# A nanobody interface on a methylated-DNA--protein-cysteine methyltransferase

The target's only tryptophan lay in a helix of the binding site, alongside methionine, glutamine, arginine and lysine side chains and next to an extended loop. This target, a methylated-DNA--protein-cysteine methyltransferase from Lactobacillaceae, was paired with a nanobody (VHH). All structures and binding outcomes described here were computed rather than measured.

Target sequence: MTKDIFYSKTKINNRFYLIASTVDGLVFVGCQNGNMDELKSFFKKEKLVYDEKKNEPYVIELEEYLSGKRKEFDFNLDVTGTEFQMKVWQQLRKIPYGSLSNYSKIATQIGNPKAVRAVGTAIGRNPVSIIVPCHRVLSKNGSLGGYRGGLPMKRELLNLEKEVSEHV

Starting nanobody: DVQLVESGGGLVQAGGSLGLSCAASGTNISKNDMGWYRQAPGKQREMVATSGGLNMKTYADSAKGRFTISRDNAKNTVYLQMNSLKPEDTAVYYCNYEETRSYDYYVNYWGQGTQVTVSS

Numbering ran sequentially along each chain, without an antibody numbering scheme. All edits were made in the binder, and each design was built from and compared with the reference, the best design up to that point.

## The helical face and its flanking loops

The first design carried p.Glu98Asp + p.Tyr106Phe in CDR3, where Glu98 had formed a salt bridge with target Lys94 and Tyr106 had rested against the same lysine. It ranked worse than the starting reference. Both contacts persisted, so they did not explain the decline.

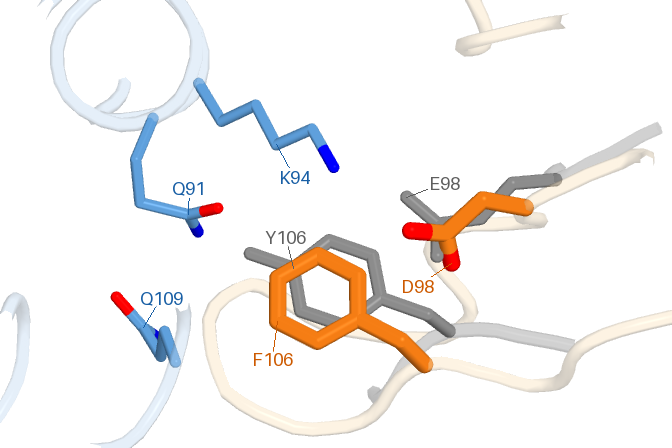
The p.Glu98Asp + p.Tyr106Phe edits with target Gln91, Lys94 and Gln109, showing old side chains in gray, new ones in orange and target residues in blue. In every panel, a dashed line is a polar contact in that particular model; the description keeps to bonds found in a majority of the models.

In p.Thr58Ile + p.Tyr103Asp, the original threonine had touched target Met86 and hydrogen-bonded to Gln90. The tyrosine had lain against target Ile95, Pro96 and Lys105 and hydrogen-bonded to Ser101. Predicted affinity decreased. Ile58 contacted target Met86, Lys87 and Gln90 without the hydrogen bond, and Asp103 made no lasting contact. These losses probably outweighed a new hydrogen bond from binder Tyr106 to target Gln91.

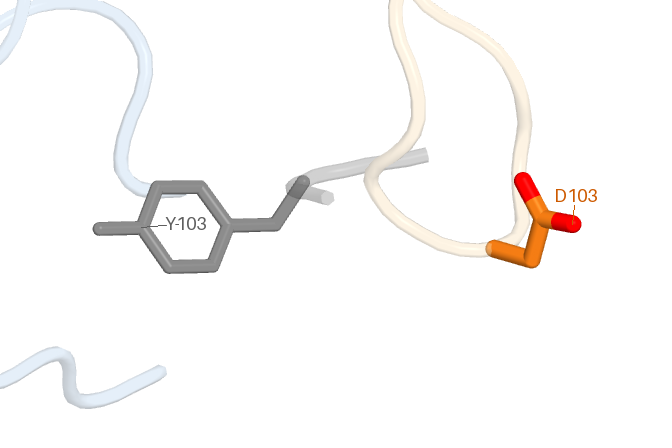
The p.Tyr103Asp edit, with the old binder superimposed on the new pose.

The edits p.Thr50Gly + p.Ser51Asp + p.Leu54Asp fell in CDR2. Thr50 had hydrogen-bonded to target Gln90, which binder Ser51 only grazed. Leu54 had nestled against target Phe73, Leu77 and Arg93, with a backbone-to-backbone hydrogen bond to Leu77. The design ranked far worse and could not be placed reliably on the target. A carboxylate in the leucine's largely nonpolar niche was one plausible cause.

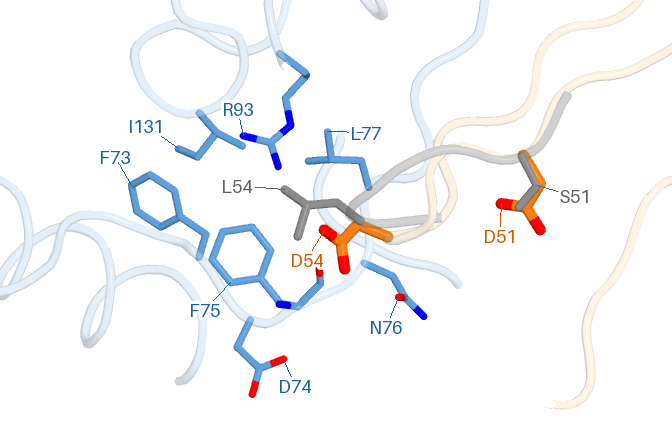
The p.Ser51Asp + p.Leu54Asp edits overlaid on the reference pose, near target Phe73, Leu77 and Arg93.

Next, p.Leu54Trp + p.Tyr59Asn replaced the same leucine and a tyrosine in marginal contact with target Glu83. The modelled interaction got weaker. Trp54 kept the backbone bond, hydrogen-bonded to the backbone of target Phe73 and reached Ile131 and Val132, while binder Asp33 gained a salt bridge with target Arg93. However, binder Thr50 lost its bond to target Gln90 and binder Met56 its contact with Arg93, suggesting that the bulky indole disturbed its neighbours.

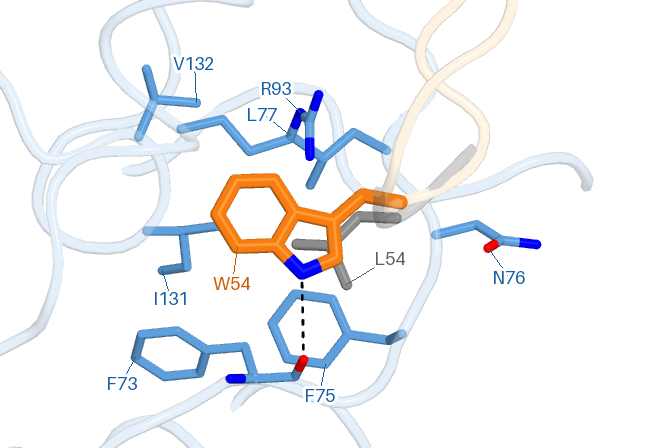
The p.Leu54Trp edit with target Phe73, Leu77, Arg93, Ile131 and Val132.

With p.Thr58Asp + p.Tyr103Phe, the residues that had hydrogen-bonded to target Gln90 and Ser101 were again exchanged. Predicted affinity decreased sharply, and no dependable pose emerged. Removing both hydroxyls, or bringing a charge beside target Met86, may have been responsible.

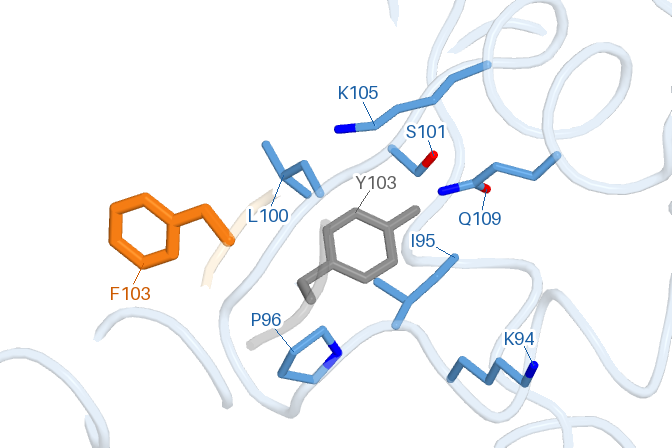
The p.Tyr103Phe edit overlaid on the reference pose, near target Pro96, Ser101 and Lys105.

The design p.Thr58Trp + p.Tyr103Asn varied the same pair, which had rested on target Met86 and Pro96, respectively. It underperformed badly in silico. Its pose was uncertain, but tryptophan may have crowded the helix, and asparagine lacked the tyrosine's broad packing surface.

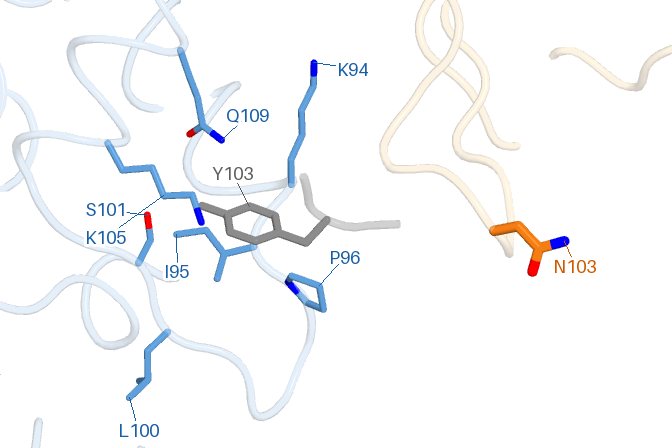
The p.Tyr103Asn edit overlaid on the reference pose, near target Ile95, Pro96 and Ser101.

In p.Gly52Asn + p.Lys57Ile + p.Tyr103Asp, that tyrosine was replaced along with residues that had brushed target Gln90 and Met86, respectively. The ranking was far worse, with no reliable placement. Loss of the tyrosine probably contributed, although it was never edited alone.

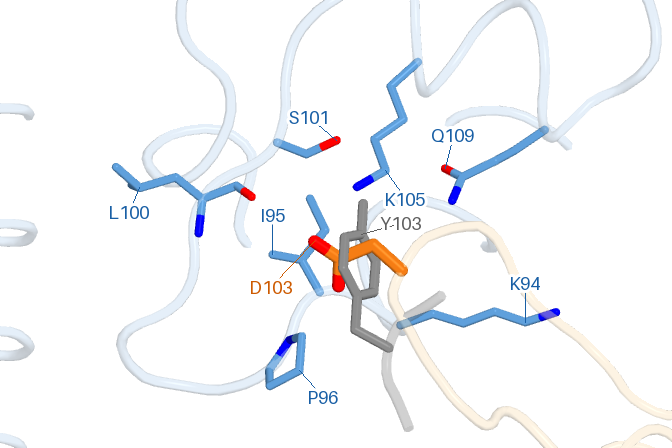
The p.Tyr103Asp edit overlaid on the reference pose, near target Pro96, Ser101 and Lys105.

The combination p.Asp33Leu + p.Gly52Asp + p.Asn55Ser altered a CDR1 aspartate that had formed a salt bridge with target Lys94, the glycine near target Gln90, and an asparagine lying against target Asn76. The modelled interaction got much weaker. No trustworthy pose was obtained, but removing a charge partner of Lys94 was a likely cost. The starting nanobody remained the reference.

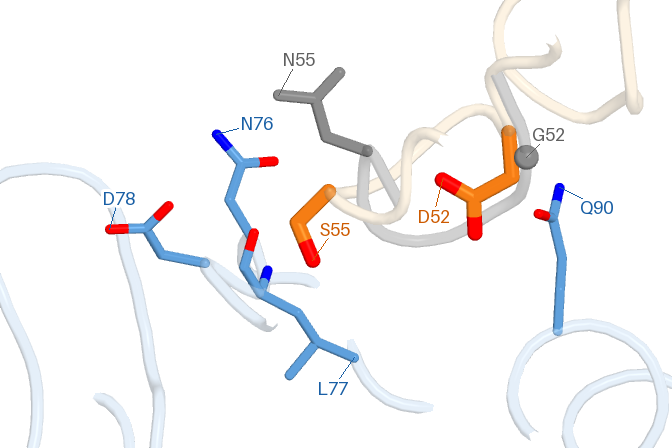
The p.Gly52Asp + p.Asn55Ser edits overlaid on the reference pose, near target Asn76, Leu77, Asp78 and Gln90.

## The patch around target Trp89

Before p.Met56Phe + p.Thr58Val, the methionine had touched target Leu77, Trp89, Gln90 and Arg93, and the threonine had engaged Met86 and Gln90. This design ranked better and became the reference. Phe56 contacted target Val79, Met86, Trp89, Gln90 and Arg93, while Val58 lay against target Met86 and Gln90 without a hydrogen bond. The backbone of binder Gly53 gained a hydrogen bond to target Arg93. A rigid aromatic ring probably filled this hydrophobic patch well, with valine preserving threonine's compact shape, but the two effects were not separated.

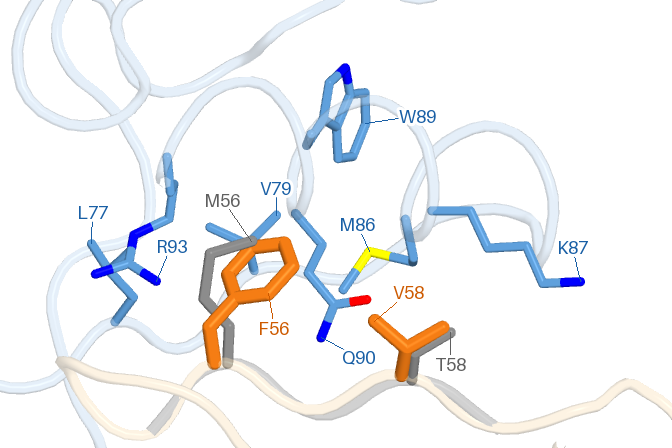
The p.Met56Phe + p.Thr58Val edits with target Val79, Met86, Trp89, Gln90 and Arg93.

## Around target Arg93 and Lys94

The edits p.Thr100Arg + p.Arg101Ile + p.Ser102Thr changed CDR3 residues that had made no persistent target contact. Predicted affinity increased, and all three were carried forward. Arg100 lay against target Lys94 despite their like charges, while binder Tyr106 left that lysine. Binder Tyr103 gained packing against target Ser101 and Lys105 and replaced binder Asp104 as the hydrogen-bond partner of target Gln109. The benefit may therefore have come indirectly, from a better-seated loop.

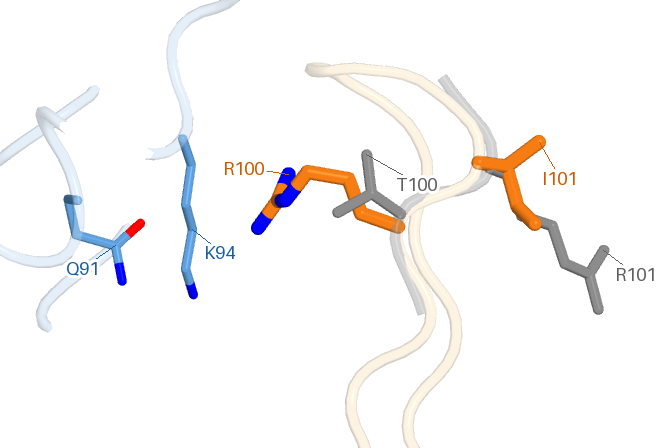
The p.Thr100Arg + p.Arg101Ile edits with target Gln91 and Lys94.

The pair p.Asp33Leu + p.Asn55Gly revisited the partners of target Lys94 and Asn76. It ranked far worse. Leu33 touched target Gln90 but could form no salt bridge, and Gly55 only skimmed target Asn76 and Leu77. Binder Arg100 and Tyr103 also left Lys94, although Tyr106 returned to it. Both designs containing Leu33 were thus consistent with a need for an acid here.

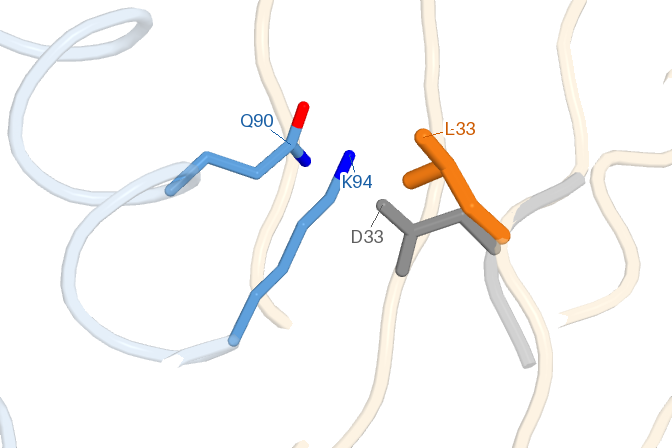
The p.Asp33Leu edit with target Gln90 and Lys94.

In p.Ser30Asn + p.Gly53Lys + p.Arg100Thr, the serine had lacked a stable contact, the glycine backbone had bonded to target Arg93, and the arginine had touched target Lys94. Predicted affinity decreased greatly. Lys53 formed a salt bridge with target Glu72, as did binder Asp33 with target Arg93, while binder Asn30 and Thr100 made no lasting contact. Arg93, however, lost both the backbone bond and its packing with binder Leu54, which the new ion pairs apparently could not offset.

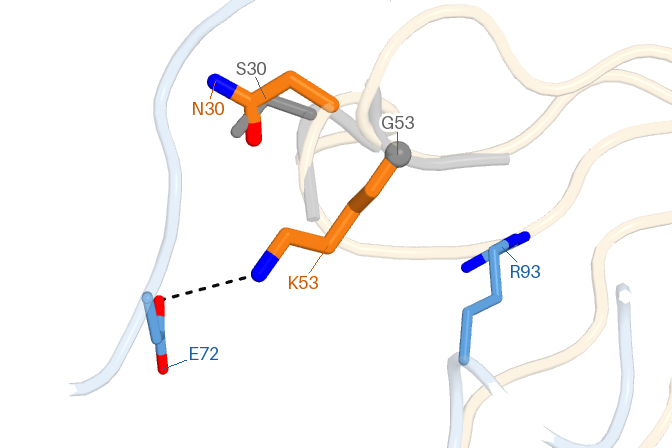
The p.Ser30Asn + p.Gly53Lys edits with target Glu72 and Arg93.

The design p.Gly53Gln + p.Glu99Leu replaced the same Arg93-bonded glycine and a glutamate with no consistent target contact. It outperformed the reference in silico and took its place. Gln53 retained the backbone bond, showing that a side chain could fit here, and Leu99 did not engage the target. The contacts left the gain unexplained.

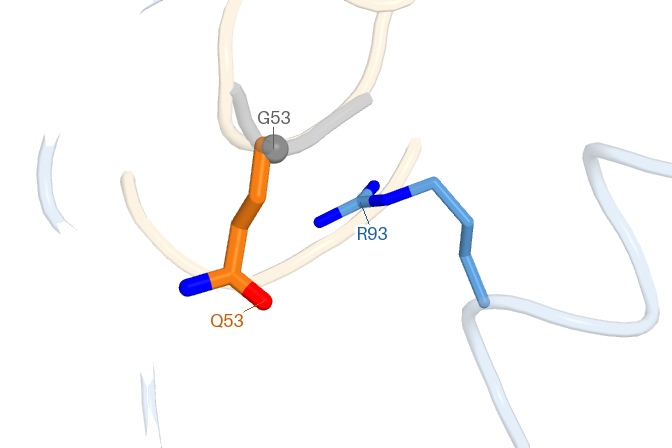
The p.Gly53Gln edit with target Arg93.

## CDR2 between the target loop and helix

Before p.Leu54His + p.Arg100Tyr, the leucine had contacted target Phe73, Asp74, Phe75, Leu77 and Arg93, and the arginine had lain beside target Lys94. The modelled interaction got weaker. His54 kept the backbone bond to target Leu77 and added bonds to the backbones of Phe73 and Phe75, but packed less widely. Tyr100 hydrogen-bonded to target Lys94, while binder Tyr103 lost its packing against target Ser101 and its bond to Gln109. The new polar contacts probably did not repay these losses.

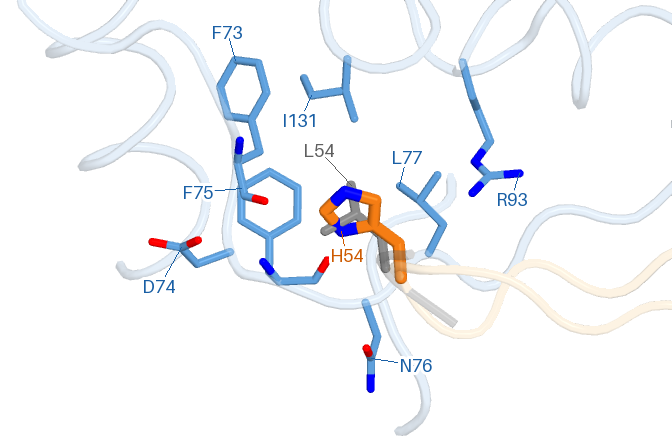
The p.Leu54His edit with target Phe73, Phe75, Leu77 and Arg93.

The edits p.Phe56Leu + p.Val58Gln replaced the ring against target Trp89 and the valine against target Met86 and Gln90. The design underperformed by a wide margin in silico. The pose shifted: Leu56 moved to target Glu83, Met86 and Lys87, binder Gln58 made only glancing contact, and binder Asp33 and Thr50 lost their bonds to target Gln90. Although contacts formed elsewhere, the shift suggested that the original pair had held CDR2 in register.

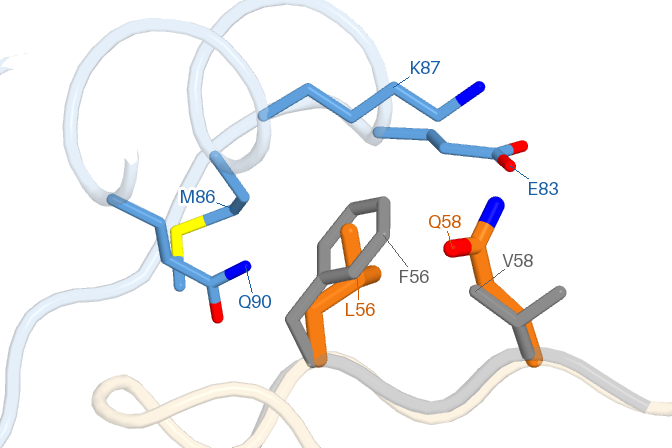
The p.Phe56Leu + p.Val58Gln edits near target Glu83, Met86, Lys87 and Gln90, with the old binder superimposed on the new pose.

In p.Asp33Asn + p.Leu54Phe + p.Tyr59Gln, the aspartate had bonded to target Gln90 and Lys94, the leucine had spanned the target loop and Arg93, and the tyrosine had grazed target Glu83. Predicted affinity decreased steeply. Asn33 lost both bonds, Phe54 kept its backbone bond but no longer packed against target Leu77 or Arg93, and binder Gln59 stayed peripheral. The missing charge and a poorer fit at position 54 probably both mattered.

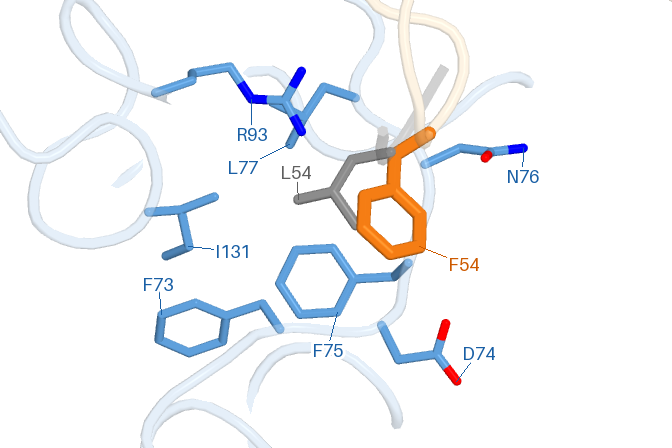
The p.Leu54Phe edit with target Phe73, Asp74, Phe75 and Leu77.

## The whole interface

The best design carried p.Gly53Gln + p.Met56Phe + p.Thr58Val + p.Glu99Leu + p.Thr100Arg + p.Arg101Ile + p.Ser102Thr. It ranked far better than the start, and its interface was predicted with confidence.

Final nanobody: DVQLVESGGGLVQAGGSLGLSCAASGTNISKNDMGWYRQAPGKQREMVATSGQLNFKVYADSAKGRFTISRDNAKNTVYLQMNSLKPEDTAVYYCNYELRITYDYYVNYWGQGTQVTVSS

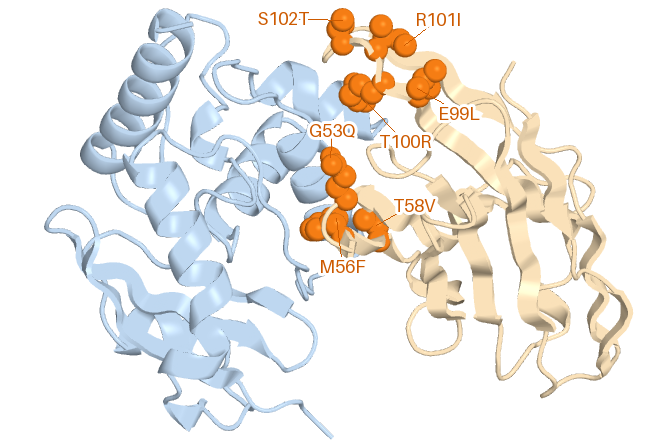
The final complex, with the target in pale blue, the binder in pale orange and side chains differing from the start as orange spheres.

Because edits always came in groups, preferences at single positions remained inferences. In CDR2, the predictions favored leucine at 54 between target Leu77 and Arg93, phenylalanine at 56 against target Trp89, and a compact valine at 58 beside target Met86. Hydrogen bonds supported this packing, running from binder Thr50 to target Gln90 and from the backbones of positions 53 and 54 to target Arg93 and Leu77. Elsewhere, the predictions favored the acidic Asp33 and Glu98 facing target Lys94, and a tyrosine at 103 with its ring against target Pro96 and hydrogen bonds to Ser101 and Gln109.

They disfavored designs that neutralized binder position 33, replaced Tyr103, put aromatic or polar residues at 54, or placed larger or charged residues at 58. Added hydrogen bonds and salt bridges tended not to help when they came at the expense of the packing between the target's loop and helix.